# Tuning an antibody against a four-helix bundle

The target is a four-helix bundle protein from Gemmatimonadota: MPNNPKNLMVLARARAFAVELHRAVDRRERLLGRASPGLRNQMLRASMSIPLNIAEGAGKDTRAEFAQFVGHAIGSANEVEQQMLLAQALTLFDGEIDPLLDECREIRMMLYGLRKRLQSID

The starting binder is an antibody Fv: VH: QVQLVQSGAEVKKPGSSVKVSCKASGGIFIGYGYHWVRQAPGQGLEWMGEIVLFFALLDYNQRFKGRVTITADESTSTAYMELSSLRSEDTAVYYCARTSVKSSEQGFDIWGQGTLVTVSS VL: DIVMTQTPLSLSVTPGQPASISCRSSQSLVDSGGNLRLHWYLQKPGQSPQLLIYEASNRASGVPDRFSGSGSGTDFTLKISRVEAEDVGVYYCMQIKKDPYTFGQGTKLEIK

Predicted complex (target, then binder):
């Protein structure tokens, strides 16, 4: 009961990140979508997986199950960070992706903080 | 710059309750978990519980067996700890302390000044 | 509960000399990510505790480099390379691996 998704601010923040990355990718559709469509699709999929895993975990009956899905969300954040860095190195994005990289890193640190707290209970 | 300012000392009778406040200034209130730690005279430190509004988490040390209630009010940037059914052994200094919700920032980095609660008849 | 045992409980140190404080936990403090869930605090006379070392070995902001932490698993050490008068007080280790979080009983450091 205390894991109501409506009150989980880290979920809202992860969802906002996925939306902003989607918008940034749309602005670069000519470069990213045509030159690297596989990377584009993977970035969007990984970014959406962050909030979706948090939401699924928050609906579980135990903190251990919740922590497991937070771990999946952390993995997705790691994946999308590397995909953004690759897109930047391939000049498919320029400095406009830097705020999204920063936000992804912030969300990952918050998810680590959440998982550590969930795992402190047996 | 960043401070946790606690409510003043209290003298209480056995069987009553006390509610200590901890007002945060500086920084973003919801970006932290707020812990309560007490210290009886001449004794060590004892963790009582933590509230993290950002994660919707609330944890208590079971030693207090439901006598402790921790709350927080984002609109006033204030955390509270209420201890009920007071006993003389609850005489202690009560501290609030904060910890970031981010794992890159660890430990209880800012502590309140402490609130002396004296329980005597 | 995880029991935290500090040794010594008291030590007296000549200024400029090193000091070493041991903390042993009843269970491993390594979490699933390999992090050491152990912090050190100093409580100077009449003051609130202050964070010295987080995750066994990382100095908190503003803490002099004469303070260092080390250890693994269940055995942890806080070292002060050259004790100064301002270092007097009670040192506590604290585990944050498992609820309830618990402190060691404290080590009182005195000059002389």
């Amino acid at each position: 009961m205390p894991n109501n998704p409506k009150n989980l601010m880290v979920l809202a923040r992860a969802r906002a990140f996925a939306v902003e990355l989607h918008r940034a990718v749309d602005r670069r559709e000519r470069l990213l979508g045509r030159a690297s469509p596989g990377l584009r699709n993977q970035m969007l999929r990984a970014s959406m997986s962050i909030p979706l895993n948090i939401a699924e975990g928050a609906g579980k009956d135990t903190r251990a199950e919740f922590a497991q899905f937070v771990g999946h969300a952390i993995g997705s954040a790691n994946e999308v960070e590397q995909q953004m860095l690759l897109a930047q190195a391939l000049t498919l994005f320029d400095g406009e992706i830097d705020p999204l990289l920063d936000e992804c890193r912030e969300i990952r640190m918050m998810l680590y903080g959440l998982r550590k707290r969930l795992q402190s209970i047996d | 710059q960043v401070q946790l300012v606690q409510s003043g000392a209290e003298v209480k009778k056995p069987g009553s309750s006390v509610k200590v406040s901890c007002k945060a200034s500086g920084g973003i209130f919801i970006g932290y978990g707020y812990h309560w730690v007490r210290q009886a005279p001449g004794q060590g430190l004892e963790w009582m519980g933590e509230i993290v509004l950002f994660f919707a988490l609330l944890d208590y040390n079971q030693r207090f067996k439901g006598r402790v209630t921790i709350t927080a009010d984002e609109s006033t940037s204030t955390a509270y700890m209420e201890l009920s059914s007071l006993r003389s052994e609850d005489t202690a200094v009560y501290y609030c302390a904060r910890t970031s919700v981010k794992s890159s920032e660890q430990g209880f980095d800012i502590w309140g000044q402490g609130t002396l609660v004296t329980v005597s008849s | 509960d995880i029991v935290m045992t500090q040794t010594p409980l008291s030590l007296s140190v000549t200024p400029g000399q090193p000091a070493s404080i041991s903390c042993r936990s009843s269970q491993s403090l390594v979490d699933s990510g390999g992090n050491l869930r152990l912090h050190w605090y100093l409580q100077k006379p009449g003051q609130s505790p202050q964070l010295l070392i987080y995750e066994a070995s990382n100095r908190a902001s503003g803490v002099p480099d004469r303070f260092s932490g080390s250890g693994s698993g269940t055995d942890f050490t806080l070292k002060i390379s050259r004790v100064e008068a301002e270092d007097v007080g009670v040192y506590y280790c604290m585990q944050i691996k498992k609820d309830p979080y618990t402190f060691g009983q404290g080590t009182k450091l005195e000059i002389k």

HC and LC mark the antibody's heavy and light chains, each numbered sequentially. The site is mostly helical, joining target Met9 and Val10 to a stretch near the C-terminus that includes Met110, Arg115, Lys116 and Arg117. CDR-H2 lies across target Met9, Met110 and Arg117, with CDR-H3 alongside. CDR-L1 faces target Lys116, and CDR-L3 meets target Ser120 and Ile121.

All structures and binding effects here are computed predictions, not laboratory measurements. Each trial modifies the best design so far, called the incumbent, and is compared with it.

## Trial 1

What does tryptophan in place of LC Asn35 do in CDR-L1?

Prediction: The variant ranks far lower. The asparagine only grazes target Lys116, and with tryptophan the complex cannot be modelled reliably. So slight a contact hardly explains the drop, though the large ring may not fit here.

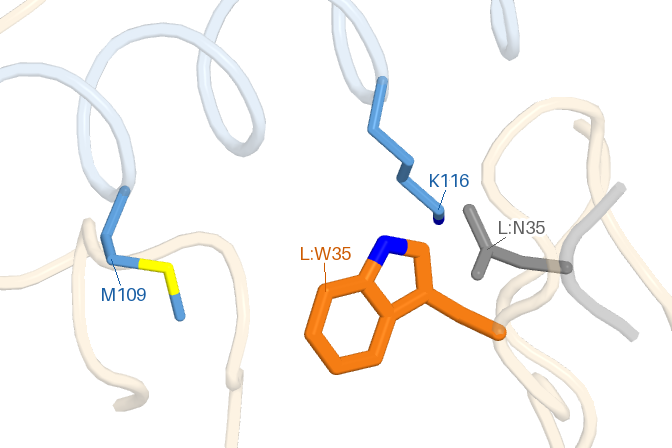
Tryptophan (orange) in place of LC Asn35 (gray), with target Met109 and Lys116 (blue). Here and below, any dashes link polar atoms that lie close in one sampled model; the text goes by what most predictions agree on, which may be fewer bonds.

## Trial 2

How does the design fare with serine in place of both HC Glu50 and LC Tyr101?

Prediction: Predicted affinity falls steeply. The CDR-H2 glutamate forms a salt bridge with target Arg117, while the CDR-L3 tyrosine rests against target Ser120 and hydrogen-bonds to it. Serine is probably too short for either role, but no dependable structure emerges, and the blame cannot be divided.

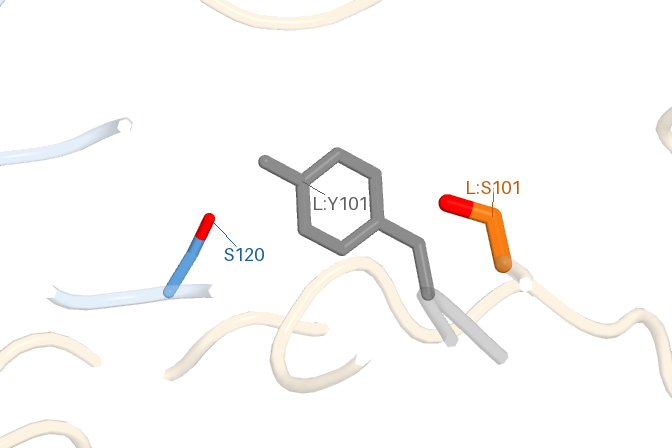
Serine in place of LC Tyr101, with target Ser120.

## Trial 3

What follows from methionine in place of HC Lys102, in CDR-H3?

Prediction: The replacement is computed to be very unfavorable. The lysine lies along target Met109 and Met110 and pairs with target Glu106. Methionine keeps a long nonpolar chain, so the missing charge is the likely cause, although the variant's binding position is uncertain.

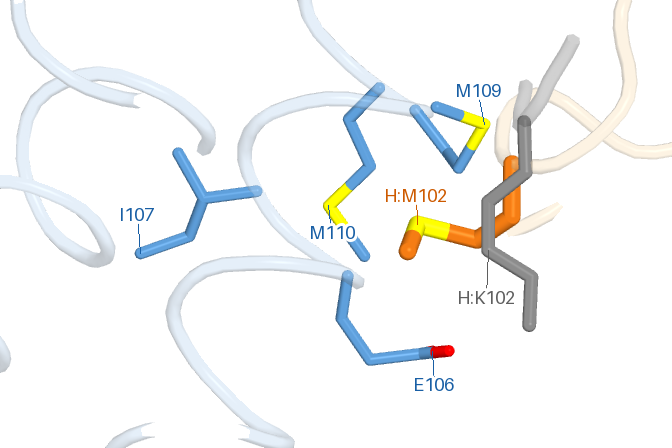
Methionine in place of HC Lys102, overlaid on the incumbent's pose, with target Glu106, Met109 and Met110.

## Trial 4

What about leucine in place of HC Phe54, together with proline in place of HC Ser103?

Prediction: The pair ranks much lower, without a trustworthy pose. In CDR-H2, the phenylalanine covers target Met9, Val10 and Met110. In CDR-H3, the serine makes a backbone hydrogen bond with target Met109. Proline lacks an amide hydrogen and restricts the backbone, which could upset that bond, but this trial alone cannot separate the replacements.

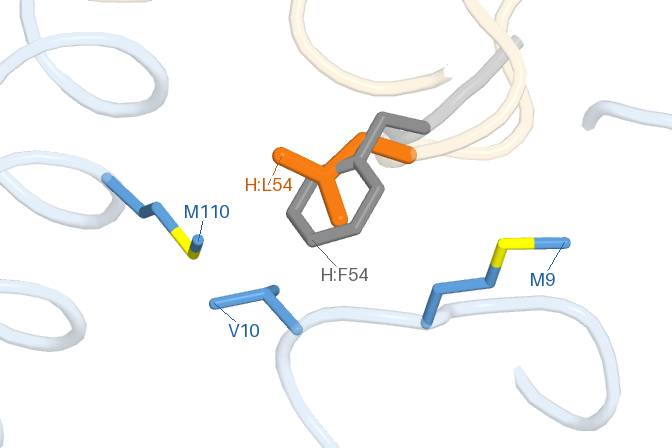
Leucine in place of HC Phe54, with target Met9, Val10 and Met110.

## Trial 5

How does leucine in place of LC Asp99, in CDR-L3, compare?

Prediction: It ranks higher, and the variant becomes the incumbent. Both residues make a backbone hydrogen bond with target Ser120 and lean on target Ile121, so the contacts alone do not explain the gain. A nonpolar side chain is plausibly a better neighbor for isoleucine than a carboxylate is.

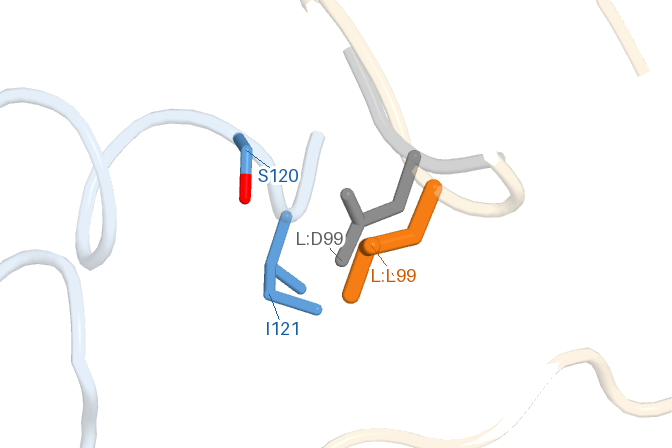
Leucine in place of LC Asp99, with target Ser120 and Ile121.

## Trial 6

What happens in CDR-H2 with aspartate in place of HC Leu53 and tyrosine in place of HC Asp59?

Prediction: Together they are predicted to be very harmful. HC Leu53 merely brushes target Asn7, whereas HC Asp59 has a salt bridge with target Arg63 that tyrosine cannot reproduce. The new charge at HC position 53 could also disturb the loop. Without a reliable complex, both explanations stay open.

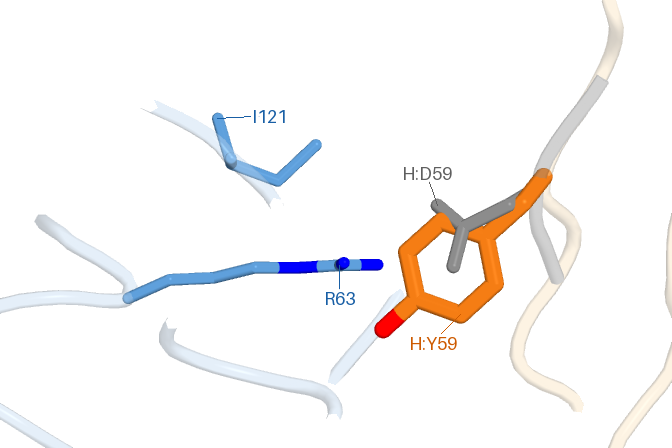
Tyrosine in place of HC Asp59, overlaid on the incumbent's pose, with target Arg63 and Ile121.

## Trial 7

What is the effect of arginine in place of HC Ser103?

Prediction: Predicted affinity falls sharply, and no convincing pose remains. The serine sits against target Tyr112 and Lys116 while its backbone bonds to target Met109. Arginine may be too large for this spot, and it brings positive charge toward a lysine.

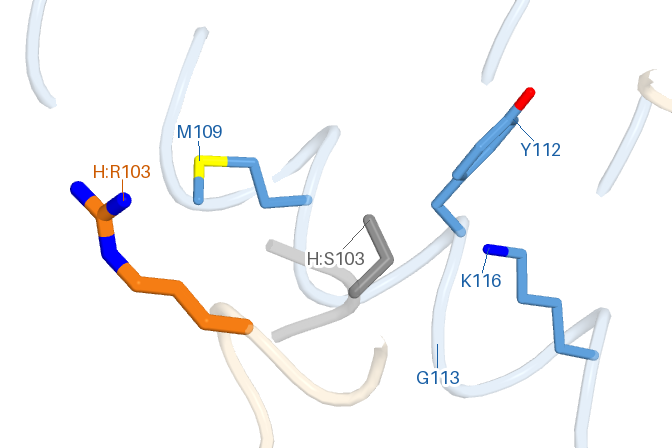
Arginine in place of HC Ser103, with target Met109, Tyr112, Gly113 and Lys116.

## Trial 8

Where does glutamine in place of HC Phe55, in CDR-H2, rank?

Prediction: It ranks far lower. The ring nestles among target Val10, Met110, Gly113, Leu114 and Arg117. A polar amide presumably suits this largely nonpolar surface poorly, though the variant's own contacts cannot be established.

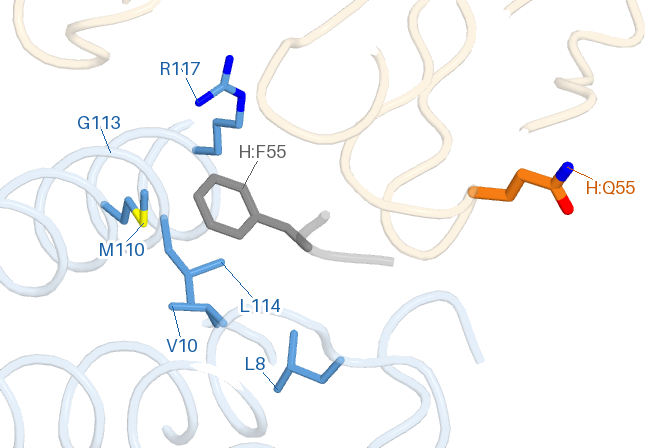
Glutamine in place of HC Phe55, overlaid on the incumbent's pose, with target Val10, Met110, Gly113, Leu114 and Arg117.

## Trial 9

What does aspartate in place of LC Gly33 do in CDR-L1?

Prediction: Predicted affinity rises, and the replacement is kept. The glycine has no lasting contact, but the aspartate touches target Tyr112 and forms salt bridges with target Arg115 and Lys116. That lysine also exchanges its bridge to LC Glu55 for one to LC Asp31 and gains a hydrogen bond with LC Asn35. Negative charge appears to suit this basic patch.

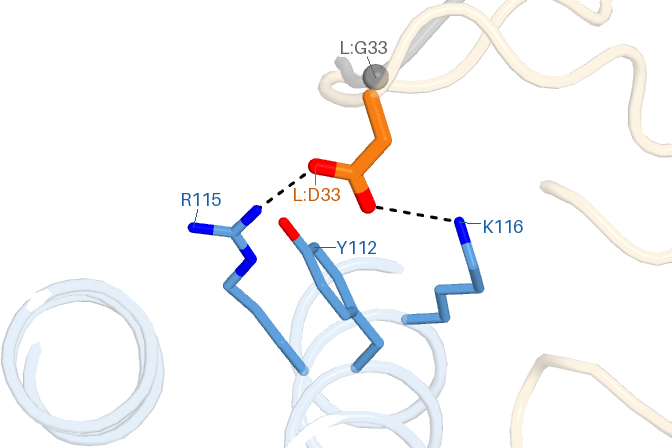
Aspartate in place of LC Gly33, with target Tyr112, Arg115 and Lys116.

## Trial 10

How does CDR-H2 respond to leucine in place of HC Val52?

Prediction: This is computed to be strongly unfavorable. The valine presses against target Arg117, as do HC Phe55 and Leu57. Leucine's extra carbon and different branching may crowd that cluster, but the modelled complex is too uncertain to show it.

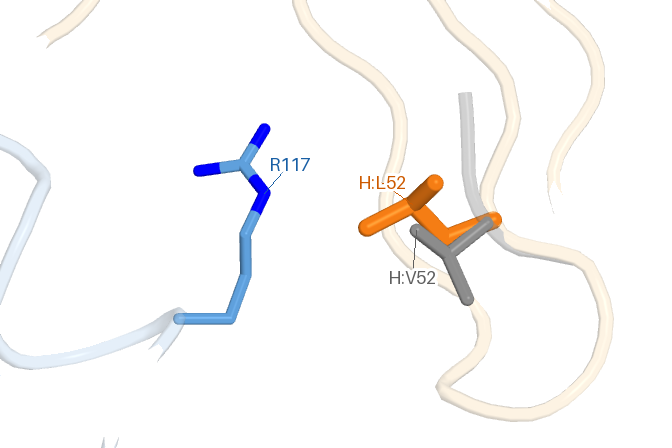
Leucine in place of HC Val52, with target Arg117.

## Trial 11

What does leucine in place of HC Phe54 do on its own?

Prediction: It is predicted to be harmless, ranking about level, and the incumbent keeps phenylalanine. Leucine still covers target Met9, Val10 and Met110. A backbone hydrogen bond to target Val10 appears, while HC Ser100 loses its bond to target Arg117. This tolerance points to proline as the problem in trial 4, although the incumbent has since changed.

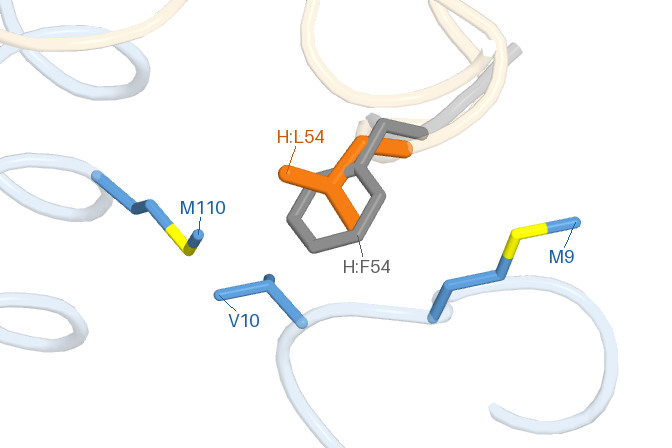
Leucine in place of HC Phe54, with target Met9, Val10 and Met110.

## Trial 12

What comes of aspartate in place of LC Asn35, plus leucine in place of LC Lys98?

Prediction: The pair ranks higher, and both replacements join the incumbent. At LC position 35, the hydrogen bond to target Lys116 becomes a salt bridge. In CDR-L3, leucine stays against target Ser120 but gives up a salt bridge with target Asp122 and a hydrogen bond to the backbone of target Gln119. The new charge pairing may outweigh those losses, but neither replacement is tested alone.

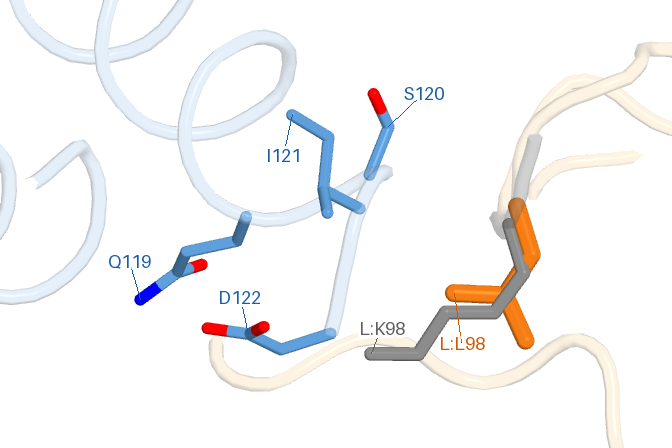
Leucine in place of LC Lys98, with target Gln119, Ser120, Ile121 and Asp122.

## Trial 13

How does tryptophan in place of HC Leu57, in CDR-H2, fare?

Prediction: It ranks much lower. Tryptophan keeps leucine's contacts with target Arg117 and Leu118 and also reaches target Met1 and Arg63. However, HC Ser100 loses its backbone hydrogen bond to target Arg117. The same loss is tolerated in trial 11, so the contacts do not fully explain the drop. The ring's bulk may strain the fit.

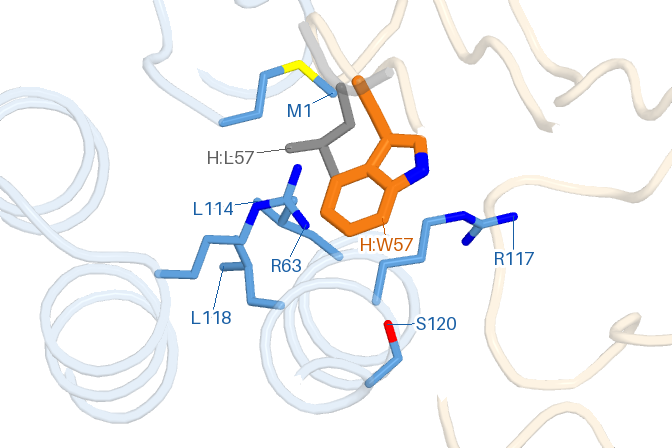
Tryptophan in place of HC Leu57, with target Met1, Arg63, Arg117 and Leu118.

## Trial 14

What about leucine in place of HC Phe55, with threonine in place of LC Lys97?

Prediction: Predicted affinity falls a long way, and the antibody cannot be placed with confidence. The CDR-L3 lysine only skims target Ser120, whereas the phenylalanine spans the surface from target Val10 to Arg117. Losing the ring is the likelier cause, though it is not isolated here.

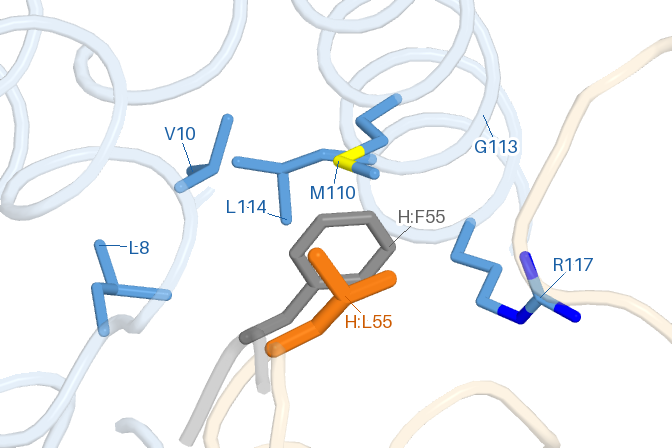
Leucine in place of HC Phe55, with target Val10, Met110, Gly113, Leu114 and Arg117.

## Trial 15

What results from tryptophan in place of both HC Phe54 and HC Phe55?

Prediction: The combination is computed to be highly unfavorable. Both positions lose target Val10, and HC position 55 and HC Lys102 lose target Met110. Target Arg117 parts from HC Val52 and Ser100 and meets HC Asp59 and LC Leu99. The larger rings seem to shift the interface, and either or both could be responsible.

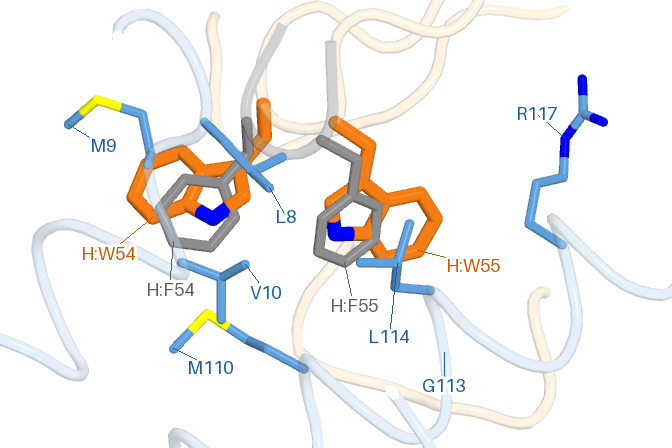
Tryptophan in place of HC Phe54 and Phe55, with target Met9, Val10, Met110, Leu114 and Arg117.

## Trial 16

What does tyrosine in place of HC Gly31 do in CDR-H1?

Prediction: It is predicted to be helpful and is carried forward. Where glycine has no consistent partner, tyrosine hydrogen-bonds to target Arg13 and lies against target Met110, which HC Val101 now touches too. The gain probably comes from extending the nonpolar contact while adding a polar one at its edge.

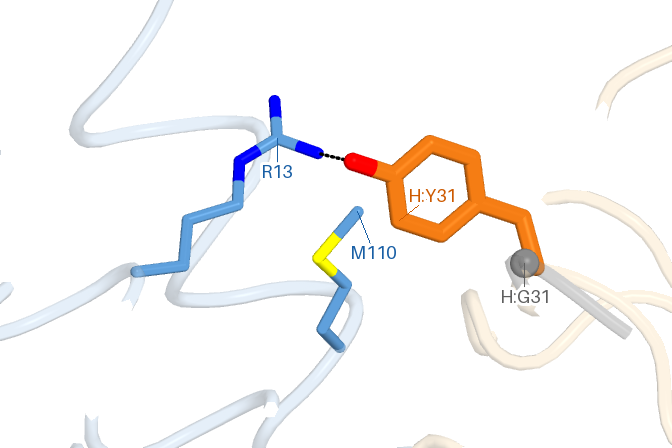
Tyrosine in place of HC Gly31, with target Arg13 and Met110.

## The resulting design

The best design ranks far higher than the start. It carries HC Tyr31 together with LC Asp33, Asp35, Leu98 and Leu99.

Its sequence is: VH: QVQLVQSGAEVKKPGSSVKVSCKASGGIFIYYGYHWVRQAPGQGLEWMGEIVLFFALLDYNQRFKGRVTITADESTSTAYMELSSLRSEDTAVYYCARTSVKSSEQGFDIWGQGTLVTVSS VL: DIVMTQTPLSLSVTPGQPASISCRSSQSLVDSDGDLRLHWYLQKPGQSPQLLIYEASNRASGVPDRFSGSGSGTDFTLKISRVEAEDVGVYYCMQIKLLPYTFGQGTKLEIK

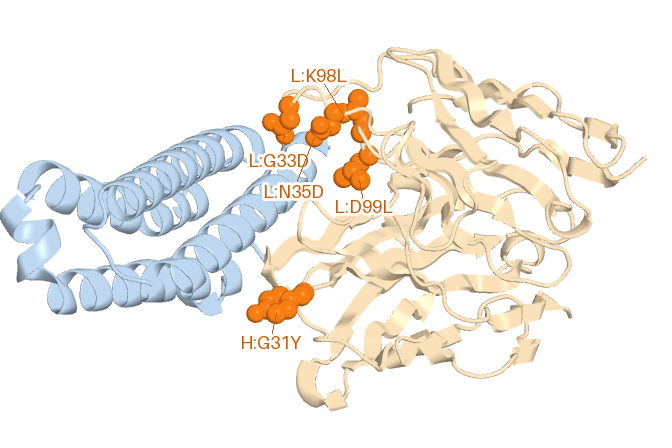
The final complex, with the target pale blue, the antibody pale orange and the side chains that differ from the start as orange spheres.

## What this target wants from a binder

The predictions favor a closely fitted nonpolar core over target Met9, Val10, Met110 and Leu114. Phenylalanine is preferred at HC position 55, while HC position 54 accepts phenylalanine or leucine, and HC Tyr31 extends the patch toward target Arg13. Beside target Arg117, the modest aliphatic side chains of HC Val52 and Leu57 outrank the larger ones tried.

Around that core, the favored designs match charges. HC Lys102 meets target Glu106, HC Glu50 meets target Arg117, and HC Asp59 meets target Arg63, although the two antibody acids are replaced only in paired trials. CDR-L1 aspartates face target Arg115 and Lys116. Small HC Ser103 suits the close approach to target Met109, and nonpolar LC Leu99 suits the helix end at target Ser120.

The predictions argue against extra bulk at HC positions 52, 57 and 103 or LC position 35, a polar side chain at HC position 55, and removing the charge of HC Lys102. They also disfavor paired tryptophans at HC positions 54 and 55, and probably proline at HC position 103.